Q: The target is the N-terminal region of a MaoC-like dehydratase domain-containing protein from Candidatus Helarchaeota archaeon, and the binder is a nanobody. Residues are numbered sequentially along each chain.

Target sequence: MDNIIILLKEIDEVLQAISPMKIRVKQKDLIKFYEITQDSEDHYVHDGKEAAISPGYFLTLLAPMATKVMVSILGHQSLPKIRGVIHSKSEINFFKSIAYGVYNLWSRVETLQKKKGKTGNYLVLTFRMSLLNEKEEEVANDIHQFFLRVKEDDN

Starting nanobody sequence: QVQLVESGGGLVQAGGSLTLSCVASGRTFRITGMGWFRQAPGKEREFVAAITRPFGTTNYADSVKGRFTISRDDAKNTVYLQMNSLKPEETAVYYCAAADRFGSYDSAESYAYWGQGTQVTVSS

Here is the predicted structure of the unmutated complex.
């Protein structure tokens, strides 16, 4: 039975309904982040056009989309077996220099896997959040995983 | 895996119109954009038109601007190419292509998946 394939299609439909999010990369926000996290390295260029984006700062930019994905999946009536997010992981990739300015964040499904854990079965949803410049070029992404608690049908 | 199937090709007189369709199936959620290319006998494959998935941004080869229109129906996983005012030199096999990464959609190298092609013949 291919119920995982059906579920993947339903999750894809949920994610496709999420509009791209506008993300602004500002120098002052980056400086403030490094001050708060006590990252005092001079690797970021304060007087240049380009941001020295750490993975930590990048995750703060993505958090609204990750939250929107989570809320959309958990609240969707076509996905009643999904009960919550147990855990999440990120693989962050940078491809192009990031100038200060406005970007768009867009998400898509990558894979869905069923796994067996100590307390029962769970799902691993992998989705990609892509940061796109004004030319729709991918400057960075997060290959994000949600570990999802599911309701079992029987044993 | 993404599979692409073109349809709508055929014989048309110069100045006529055709609509090509391309249906995508399989893991279509991977697609970042789709495009049309064409290849006439003895010539290299050339870009015709592309449409991106996130925003529906269109791009056209200069030779077809104003005459061809690319569009999509996401519910059907289908991309269309409306070709108007066709010229005999546009006789070619037309290929649908799909990208699974972001890039320059006017370059064939940006596309991971290709259809088998549909013949368009424009008689003078």
């Amino acid at each position: 039975m291919d119920n995982i394939i059906i579920l993947l299609k339903e999750i894809d439909e949920v994610l496709q309904a999420i509009s791209p999010m506008k993300i602004r990369v500002k120098q002052k926000d980056l400086i403030k982040f490094y001050e708060i996290t006590q990252d005092s390295e001079d690797h970021y260029v304060h007087d240049g056009k380009e941001a020295a984006i750490s993975p930590g700062y990048f995750l703060t930019l993505l958090a609204p989309m990750a939250t929107k994905v989570m809320v959309s999946i958990l609240g969707h009536q076509s996905l009643p077996k999904i009960r919550g997010v147990i855990h999440s992981k990120s693989e962050i990739n940078f491809f192009k220099s990031i100038a200060y300015g406005v970007y768009n964040l867009w998400s898509r499904v990558e894979t869905l896997q069923k796994k067996k854990g100590k307390t029962g079965n769970y799902l691993v949803l992998t989705f990609r959040m892509s940061l796109l410049n004004e030319k729709e070029e991918e400057v960075a992404n997060d290959i994000h995983q949600f570990f999802l608690r599911v309701k079992e049908d029987d044993n | 895996q993404v599979q692409l199937v073109e349809s709508g090709g055929g014989l048309v007189q110069a100045g006529g119109s055709l609509t090509l369709s391309c249906v995508a199936s399989g893991r279509t959620f991977r697609i970042t954009g789709m495009g049309w290319f064409r290849q006439a006998p003895g010539k290299e494959r050339e870009f015709v038109a592309a449409i991106t998935r996130p925003f529906g941004t269109t791009n056209y080869a200069d030779s077809v601007k104003g005459r061809f229109t690319i569009s999509r129906d996401d519910a059907k996983n289908t991309v269309y190419l409306q070709m108007n005012s066709l010229k005999p030199e546009e006789t070619a096999v037309y290929y649908c292509a799909a990208a699974d990464r972001f890039g320059s959609y006017d370059s064939a190298e940006s596309y991971a998946y290709w259809g088998q092609g549909t013949q368009v013949t424009v008689s003078s």

All the binding results discussed here are computed by a model; none has been measured. Round 1 makes the substitution R30I in CDR1 of the nanobody, replacing a long, positively charged side chain with a nonpolar one. Compared with the working design, has predicted binding improved?

A: Yes, predicted binding has improved, so I30 is carried forward. In the starting design, the backbone of R30 hydrogen-bonds to the target's R108. The backbone of I30 keeps that bond, so the swap costs no listed contact. A likely reason for the gain is charge: R30 sits beside another arginine, and isoleucine takes one of two like charges away.

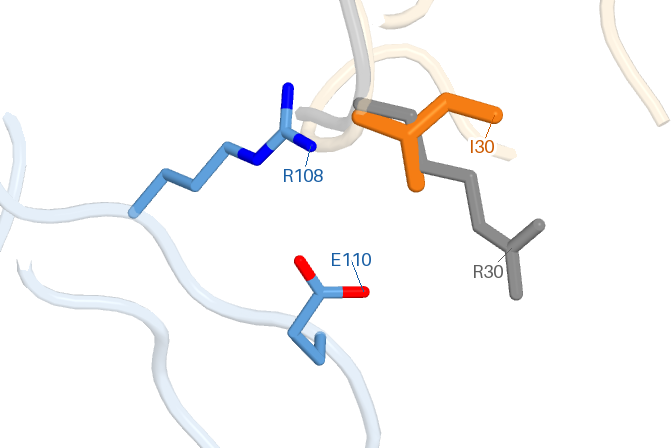
Close-up of R30I, with the old side chain in gray, the new one in orange and the target's R108 and E110 in blue. Here and below, any dashes link polar atoms that lie close in one sampled model; some don't hold up in repeat predictions, and the text doesn't count them.

Q: Round 2 turns to CDR3 with F102W, one aromatic side chain for a larger one. Is predicted binding preserved, improved or reduced?

A: Reduced, and by a large margin in the predictions, so F102 stays. In the working design, F102 rests against the target's W106, S130, L132 and E138. With W102 the model finds no placement it trusts, so there are no new contacts to compare. Tryptophan is also aromatic and nonpolar, so its extra size may be the problem.

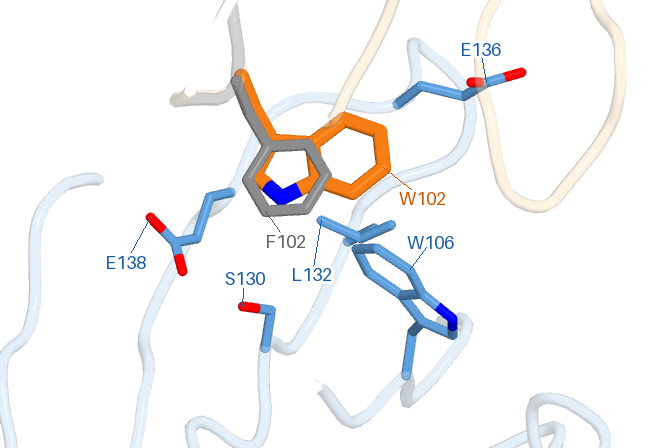
Close-up of F102W, with the target's W106, S130, L132, E136 and E138.

Q: Round 3 is P54I in CDR2, which swaps proline for a branched nonpolar residue. How would you categorise it: affinity-enhancing, affinity-reducing or affinity-neutral?

A: Affinity-reducing by prediction, and strongly so; P54 is kept. P54 lies against the target's W106 and L132, a nonpolar pairing. Isoleucine is nonpolar too, yet the model cannot place the I54 variant with confidence. Greasiness alone therefore seems not to be enough here. Proline's compact, rigid ring may matter, though the contacts cannot confirm it.

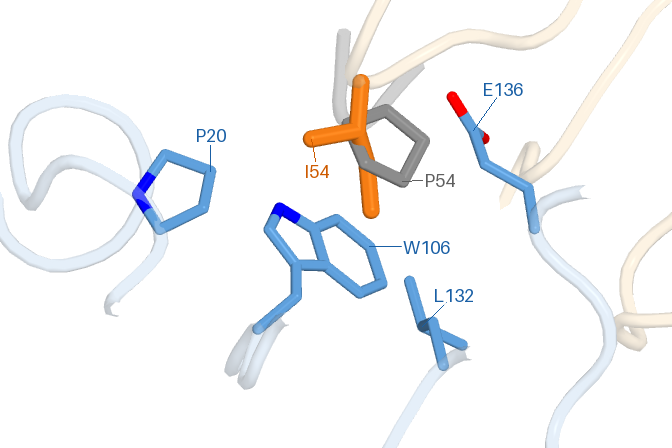
Close-up of P54I, with the target's P20, W106, L132 and E136.

Q: Round 4 makes F29L in CDR1, trading an aromatic ring for a smaller nonpolar side chain. Is this variant going to bind the target worse?

A: Yes, worse is the prediction, though the drop is not among the largest. The working design keeps F29. The phenylalanine reaches four target residues: L8, D12, V109 and E110. L29 holds on to L8 and D12 but loses V109 and E110. The smaller side chain probably covers less of the target's surface.

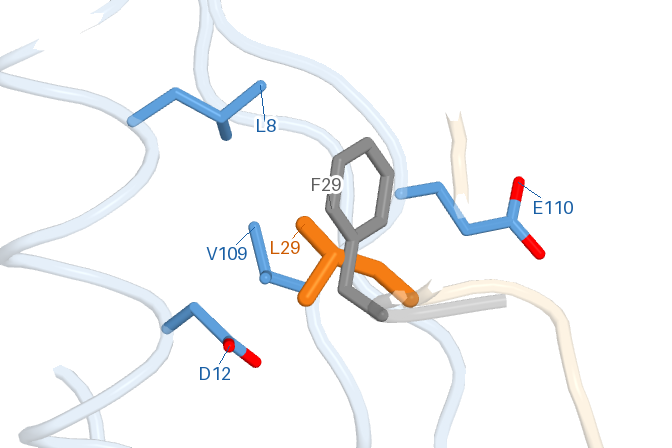
Close-up of F29L, with the target's L8, D12, V109 and E110.

Q: Round 5 is R53Y in CDR2, a positive charge exchanged for an uncharged aromatic ring. How would you describe its impact on binding?

A: Negative, most likely: the variant is predicted to bind worse, and R53 remains. R53 forms a salt bridge with the target's D12 and lies along Q16 and W106. Y53 makes no lasting contact with the target at all. Tyrosine has no positive charge to offer D12, which probably accounts for at least part of the loss.

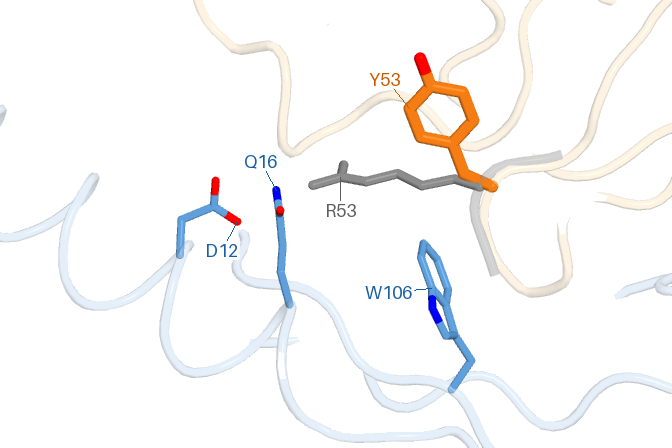
Close-up of R53Y, with the target's D12, Q16 and W106.

Q: Round 6 combines two substitutions, R53Q in CDR2 and F102K in CDR3. Should I expect the pair to boost binding?

A: No, expect a steep decline, according to the predictions. Neither change is kept. R53 has its salt bridge to the target's D12, and F102 has its nonpolar contacts around W106 and L132. Glutamine gives up the charge and lysine gives up the aromatic ring, so both could hurt. The double variant has no trustworthy pose, and nothing here divides the blame between them.

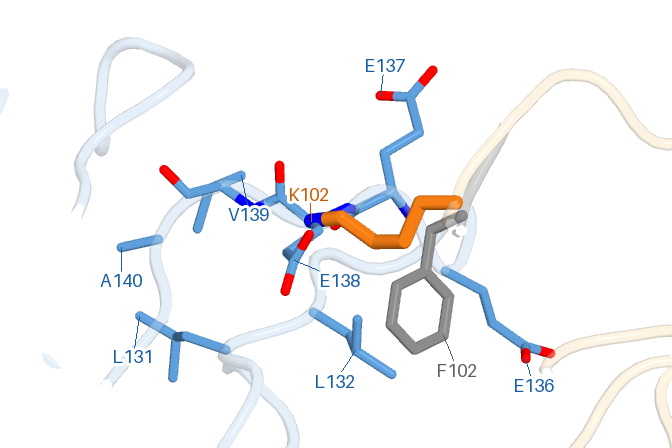
Close-up of F102K laid onto the earlier design's pose, with the target's L131, L132, E136, E137, E138, V139 and A140.

Q: Round 7 is F55H in CDR2, a nonpolar ring replaced by a smaller, more polar one. Set against the working design, does this version improve predicted binding?

A: No, predicted binding has declined badly, and F55 stays in place. F55 touches the target's P20, N104 and E136. H55 keeps only P20. Histidine's ring is smaller and more polar, which probably makes it a poorer filler for this spot.

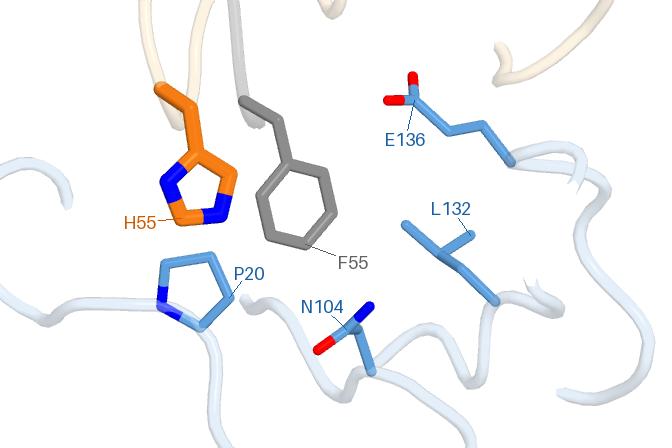
Close-up of F55H, with the target's P20, N104, L132 and E136.

Q: Round 8 makes P54F in CDR2 together with F102L in CDR3, so one position gains a large ring and the other loses one. Is predicted binding preserved, improved or reduced?

A: Reduced, again by a large predicted margin, so both original residues remain. P54 and F102 both lean on the target's W106 and L132, which means this pair alters two neighbouring parts of one nonpolar contact. The model reaches no dependable pose for the variant. The added bulk at 54 may be unwelcome, but the effects of the two changes cannot be separated.

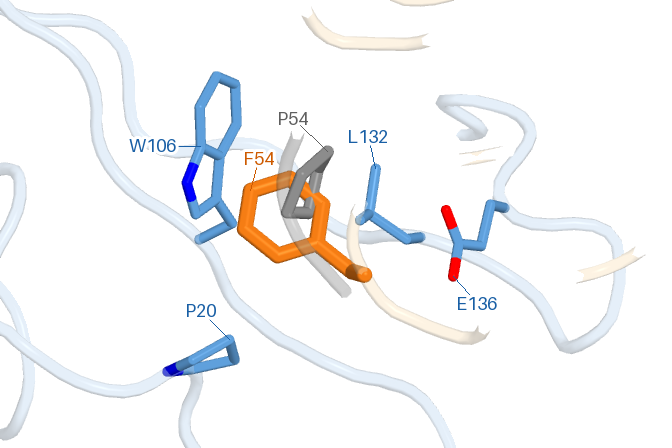
Close-up of P54F, with the target's P20, W106, L132 and E136.

Q: Round 9 changes two adjacent CDR2 residues, P54M and F55Y. The first brings in a flexible nonpolar chain, and the second adds a hydroxyl to the ring. Which category fits: affinity-enhancing, affinity-reducing or affinity-neutral?

A: Affinity-reducing, with a large predicted loss, and neither change is adopted. P54 covers the target's W106 and L132, while F55 covers P20, N104 and E136. No reliable pose emerges for the double variant, so its contacts cannot show what fails. Methionine is floppier than proline and tyrosine more polar than phenylalanine; either could contribute.

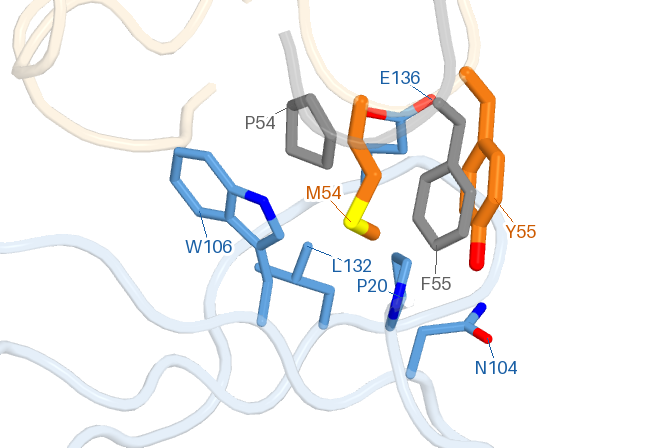
Close-up of P54M and F55Y, with the target's P20, N104, W106, L132 and E136.

Q: Round 10 pairs T32D in CDR1 with F102P in CDR3. One places a negative charge, and the other replaces a large ring with a compact one. Is this variant going to bind the target worse?

A: No, better, and by a wide margin in the predictions. Both D32 and P102 join the working design. T32 makes only slight contact with the target's R108, whereas D32 forms salt bridges with R108 and R128 and also rests on W106. P102 gives up W106 and S130, keeps L132 and E138, and adds R128. I30 now lies against R108 as well, although the binder's R53 ends up near that same positive charge. Opposite charges make D32 a plausible contributor, but the two substitutions arrive together and the credit cannot be divided.

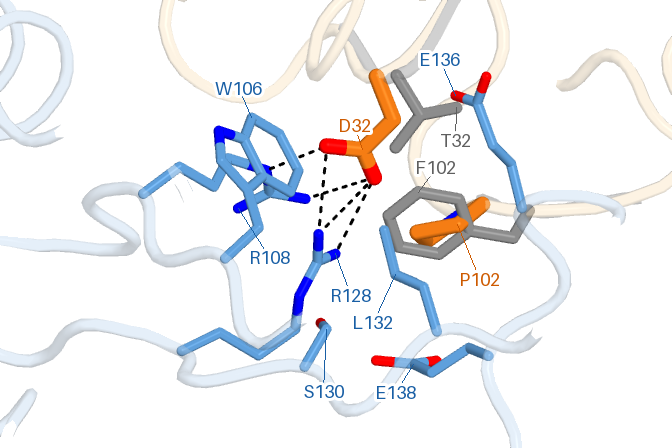
Close-up of F102P and T32D, with the target's W106, R108, R128, S130, L132, E136 and E138.

Q: Round 11 returns to CDR1 with F29P, an aromatic ring replaced by a smaller, rigid residue. How would you describe the impact on binding?

A: Negative, most likely, and severe by prediction; F29 is retained. In the new working design, F29 lies against the target's L8, K9, D12 and V109. P29 loses all four and only grazes R108. P102 also loses its contact with R128. As with leucine, the replacement is smaller and lacks an aromatic ring, which probably leaves this area poorly covered.

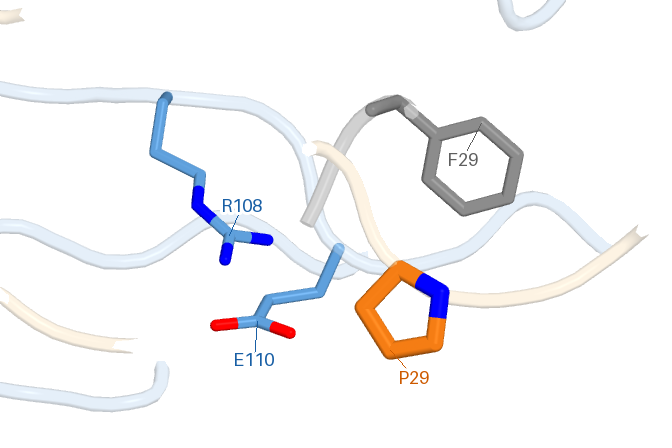
Close-up of F29P, the old binder laid onto the new pose, with the target's R108 and E110.

Q: Round 12 tries F55H in CDR2 once more, now alongside D32 and P102. Should I expect it to boost binding this time?

A: No, expect a large decline in the predictions here too, so F55 stays. F55 still meets the target's P20, N104 and E136 in the working design. With H55 the nanobody settles in a different pose, where the histidine has only a faint contact with E91. The polar ring again appears to be a weak substitute for phenylalanine.

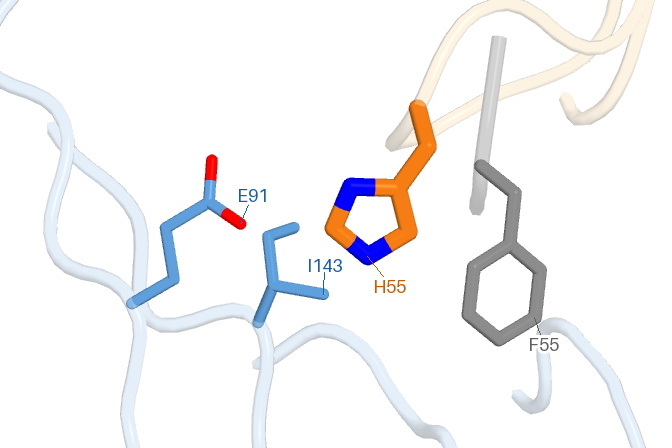
Close-up of F55H, the old binder laid onto the new pose, with the target's E91 and I143.

Q: Round 13 is D32R in CDR1, which reverses the charge at that position. Compared with the working design, is predicted binding improved?

A: No, it has declined sharply by prediction, and D32 is kept. D32 forms salt bridges with the target's R108 and R128 and touches W106. R32 would bring a positive charge towards two others, and repulsion is the likely trouble. The model offers no confident pose for the variant, so that remains an inference.

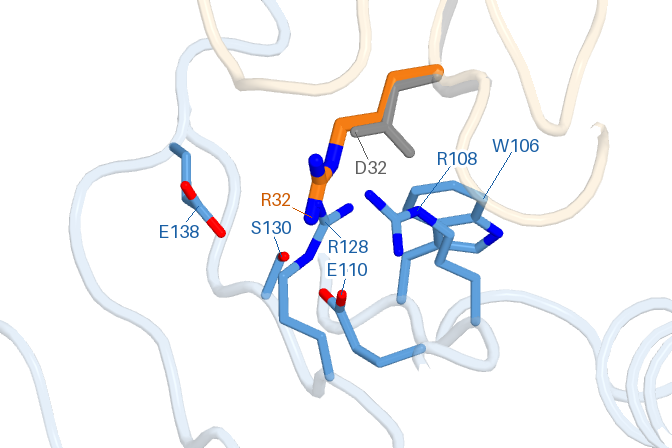
Close-up of D32R laid onto the earlier design's pose, with the target's W106, R108, E110, R128, S130 and E138.

Q: Round 14 makes F29D in CDR1, a nonpolar ring exchanged for a small, negatively charged side chain. Is predicted binding preserved, improved or reduced?

A: Reduced, and heavily, in the model's view; the working design still carries F29. That ring spans the target's L8, K9, D12 and V109. Aspartate is small and charged, so it is unlikely to replace the nonpolar contact with L8 and V109. The variant cannot be placed with confidence, which leaves its actual contacts unknown.

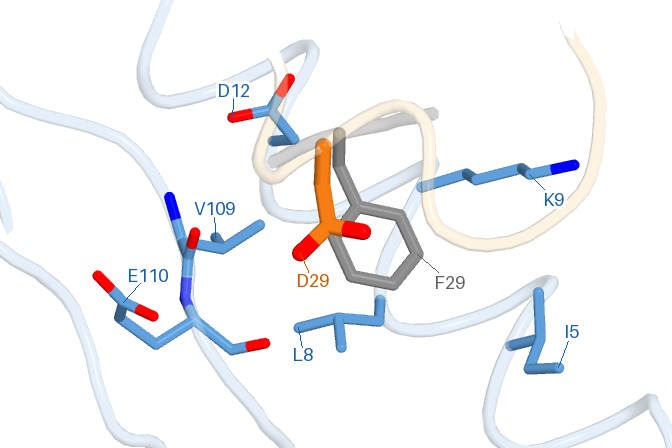
Close-up of F29D laid onto the earlier design's pose, with the target's I5, L8, K9, D12, V109 and E110.

Q: Round 15 combines F29K in CDR1 with S104W in CDR3, adding a charge at one site and a large ring at the other. Is the pair affinity-enhancing, affinity-reducing or affinity-neutral?

A: Affinity-reducing, with a large predicted drop, so F29 and S104 both stay. F29 has its broad contact with L8, K9, D12 and V109, while S104 only brushes the target's E137. Losing the nonpolar ring at 29 probably hurts, as other replacements there do. The part played by W104 is unknown, since the changes come together and no firm pose results.

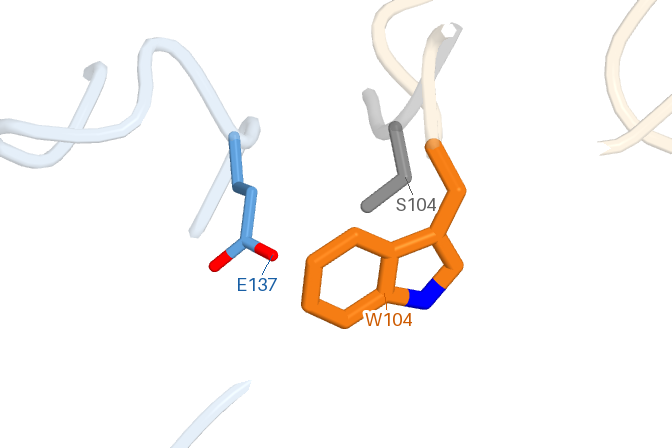
Close-up of S104W laid onto the earlier design's pose, with the target's E137.

Q: Round 16 is T28V in CDR1, a polar side chain swapped for a nonpolar one of similar size. Is this variant going to bind the target worse?

A: No, about equally well, by prediction. The substitution is not carried forward, and T28 remains. Neither T28 nor V28 makes a lasting contact with the target. That probably explains why the change in polarity matters so little.

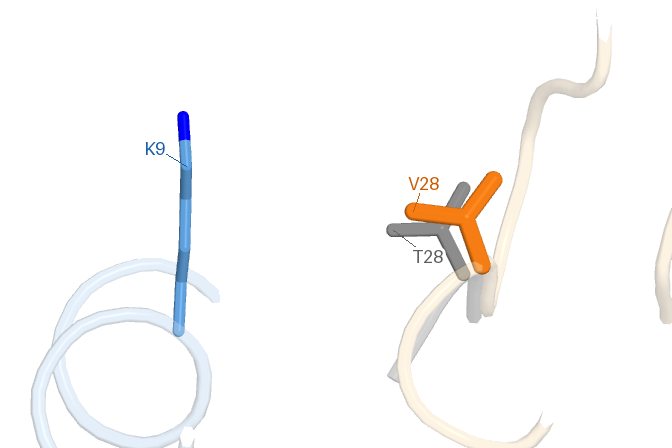
Close-up of T28V, with the target's K9.

Q: Round 17 makes G103K in CDR3, giving a residue with no side chain a long, positively charged one. How would you describe the impact on binding?

A: Positive, most likely: predicted binding improves, and K103 enters the working design. G103 lightly touches the target's E136 and E137, and K103 has only a light touch on E137. Its positive charge near acidic residues may help. The other shifts are mixed. P102 gains a backbone-to-backbone hydrogen bond with E138, P54 reaches P20, and D32 now also lies against R108. Meanwhile F29 loses D12, and T52 loses its hydrogen bond and contact with E136. The contacts alone do not settle where the gain comes from.

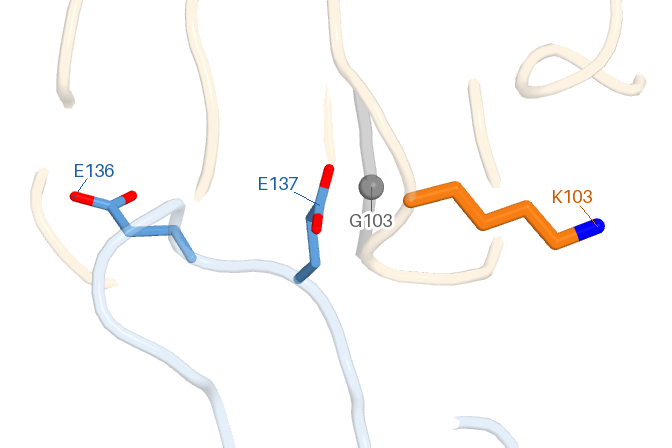
Close-up of G103K, with the target's E136 and E137.

Q: Round 18 is P102Y in CDR3, a compact ring replaced by a large aromatic one. Should I expect it to boost binding?

A: No, expect a large decline, on the model's evidence; P102 is kept. P102 touches the target's R128, L132 and E138 and has its backbone hydrogen bond with E138. Y102 loses all of these and only skims E136. Elsewhere F29 gains E110, but I30 loses its contact with R108 and S104 loses a hydrogen bond to E137. Tyrosine's bulk is a likely cause of the misfit.

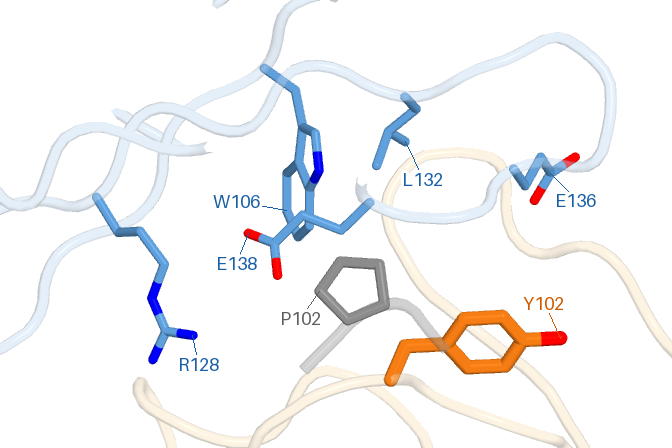
Close-up of P102Y, with the target's W106, R128, L132, E136 and E138.

Q: Which design is the overall best, and how does it differ from the start?

A: It is the working design from round 17, predicted to bind far better than the starting nanobody. It carries four substitutions: R30I, T32D, F102P and G103K.

Final nanobody sequence: QVQLVESGGGLVQAGGSLTLSCVASGRTFIIDGMGWFRQAPGKEREFVAAITRPFGTTNYADSVKGRFTISRDDAKNTVYLQMNSLKPEETAVYYCAAADRPKSYDSAESYAYWGQGTQVTVSS

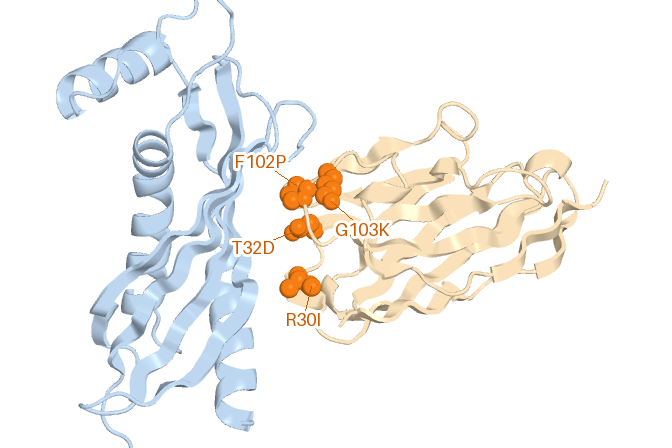
The whole final complex, with the target in pale blue, the binder in pale orange and the side chains that differ from the start as orange spheres.

Q: What does this target want from a binder?

A: The predictions favor a nonpolar core with well-placed charges around it. At 29, keep phenylalanine, which covers the target's L8 and V109; leucine, proline and aspartate all do worse alone. At 55, phenylalanine is again preferred: histidine fails twice, and tyrosine fails only alongside P54M. At 54, keep proline against W106 and L132. Isoleucine fails alone, while phenylalanine and methionine are tested only in pairs.

Charge should answer charge. The target's R108 and R128 favor a negative side chain at 32, where arginine is strongly disfavored. At 30, an uncharged isoleucine is preferred to arginine beside R108. At 53, arginine beats tyrosine, though its salt bridge with D12 is absent from the final interface. Near the acidic E136 and E137, lysine at 103 is predicted to help, for reasons that remain uncertain.

At 102, compact proline suits the final design, but its arrival with D32 hides its separate value. Avoid large aromatics there: tryptophan fails in the earlier design and tyrosine in the later one. Position 28 makes no lasting contact and tolerates valine, so it offers little to gain from that swap.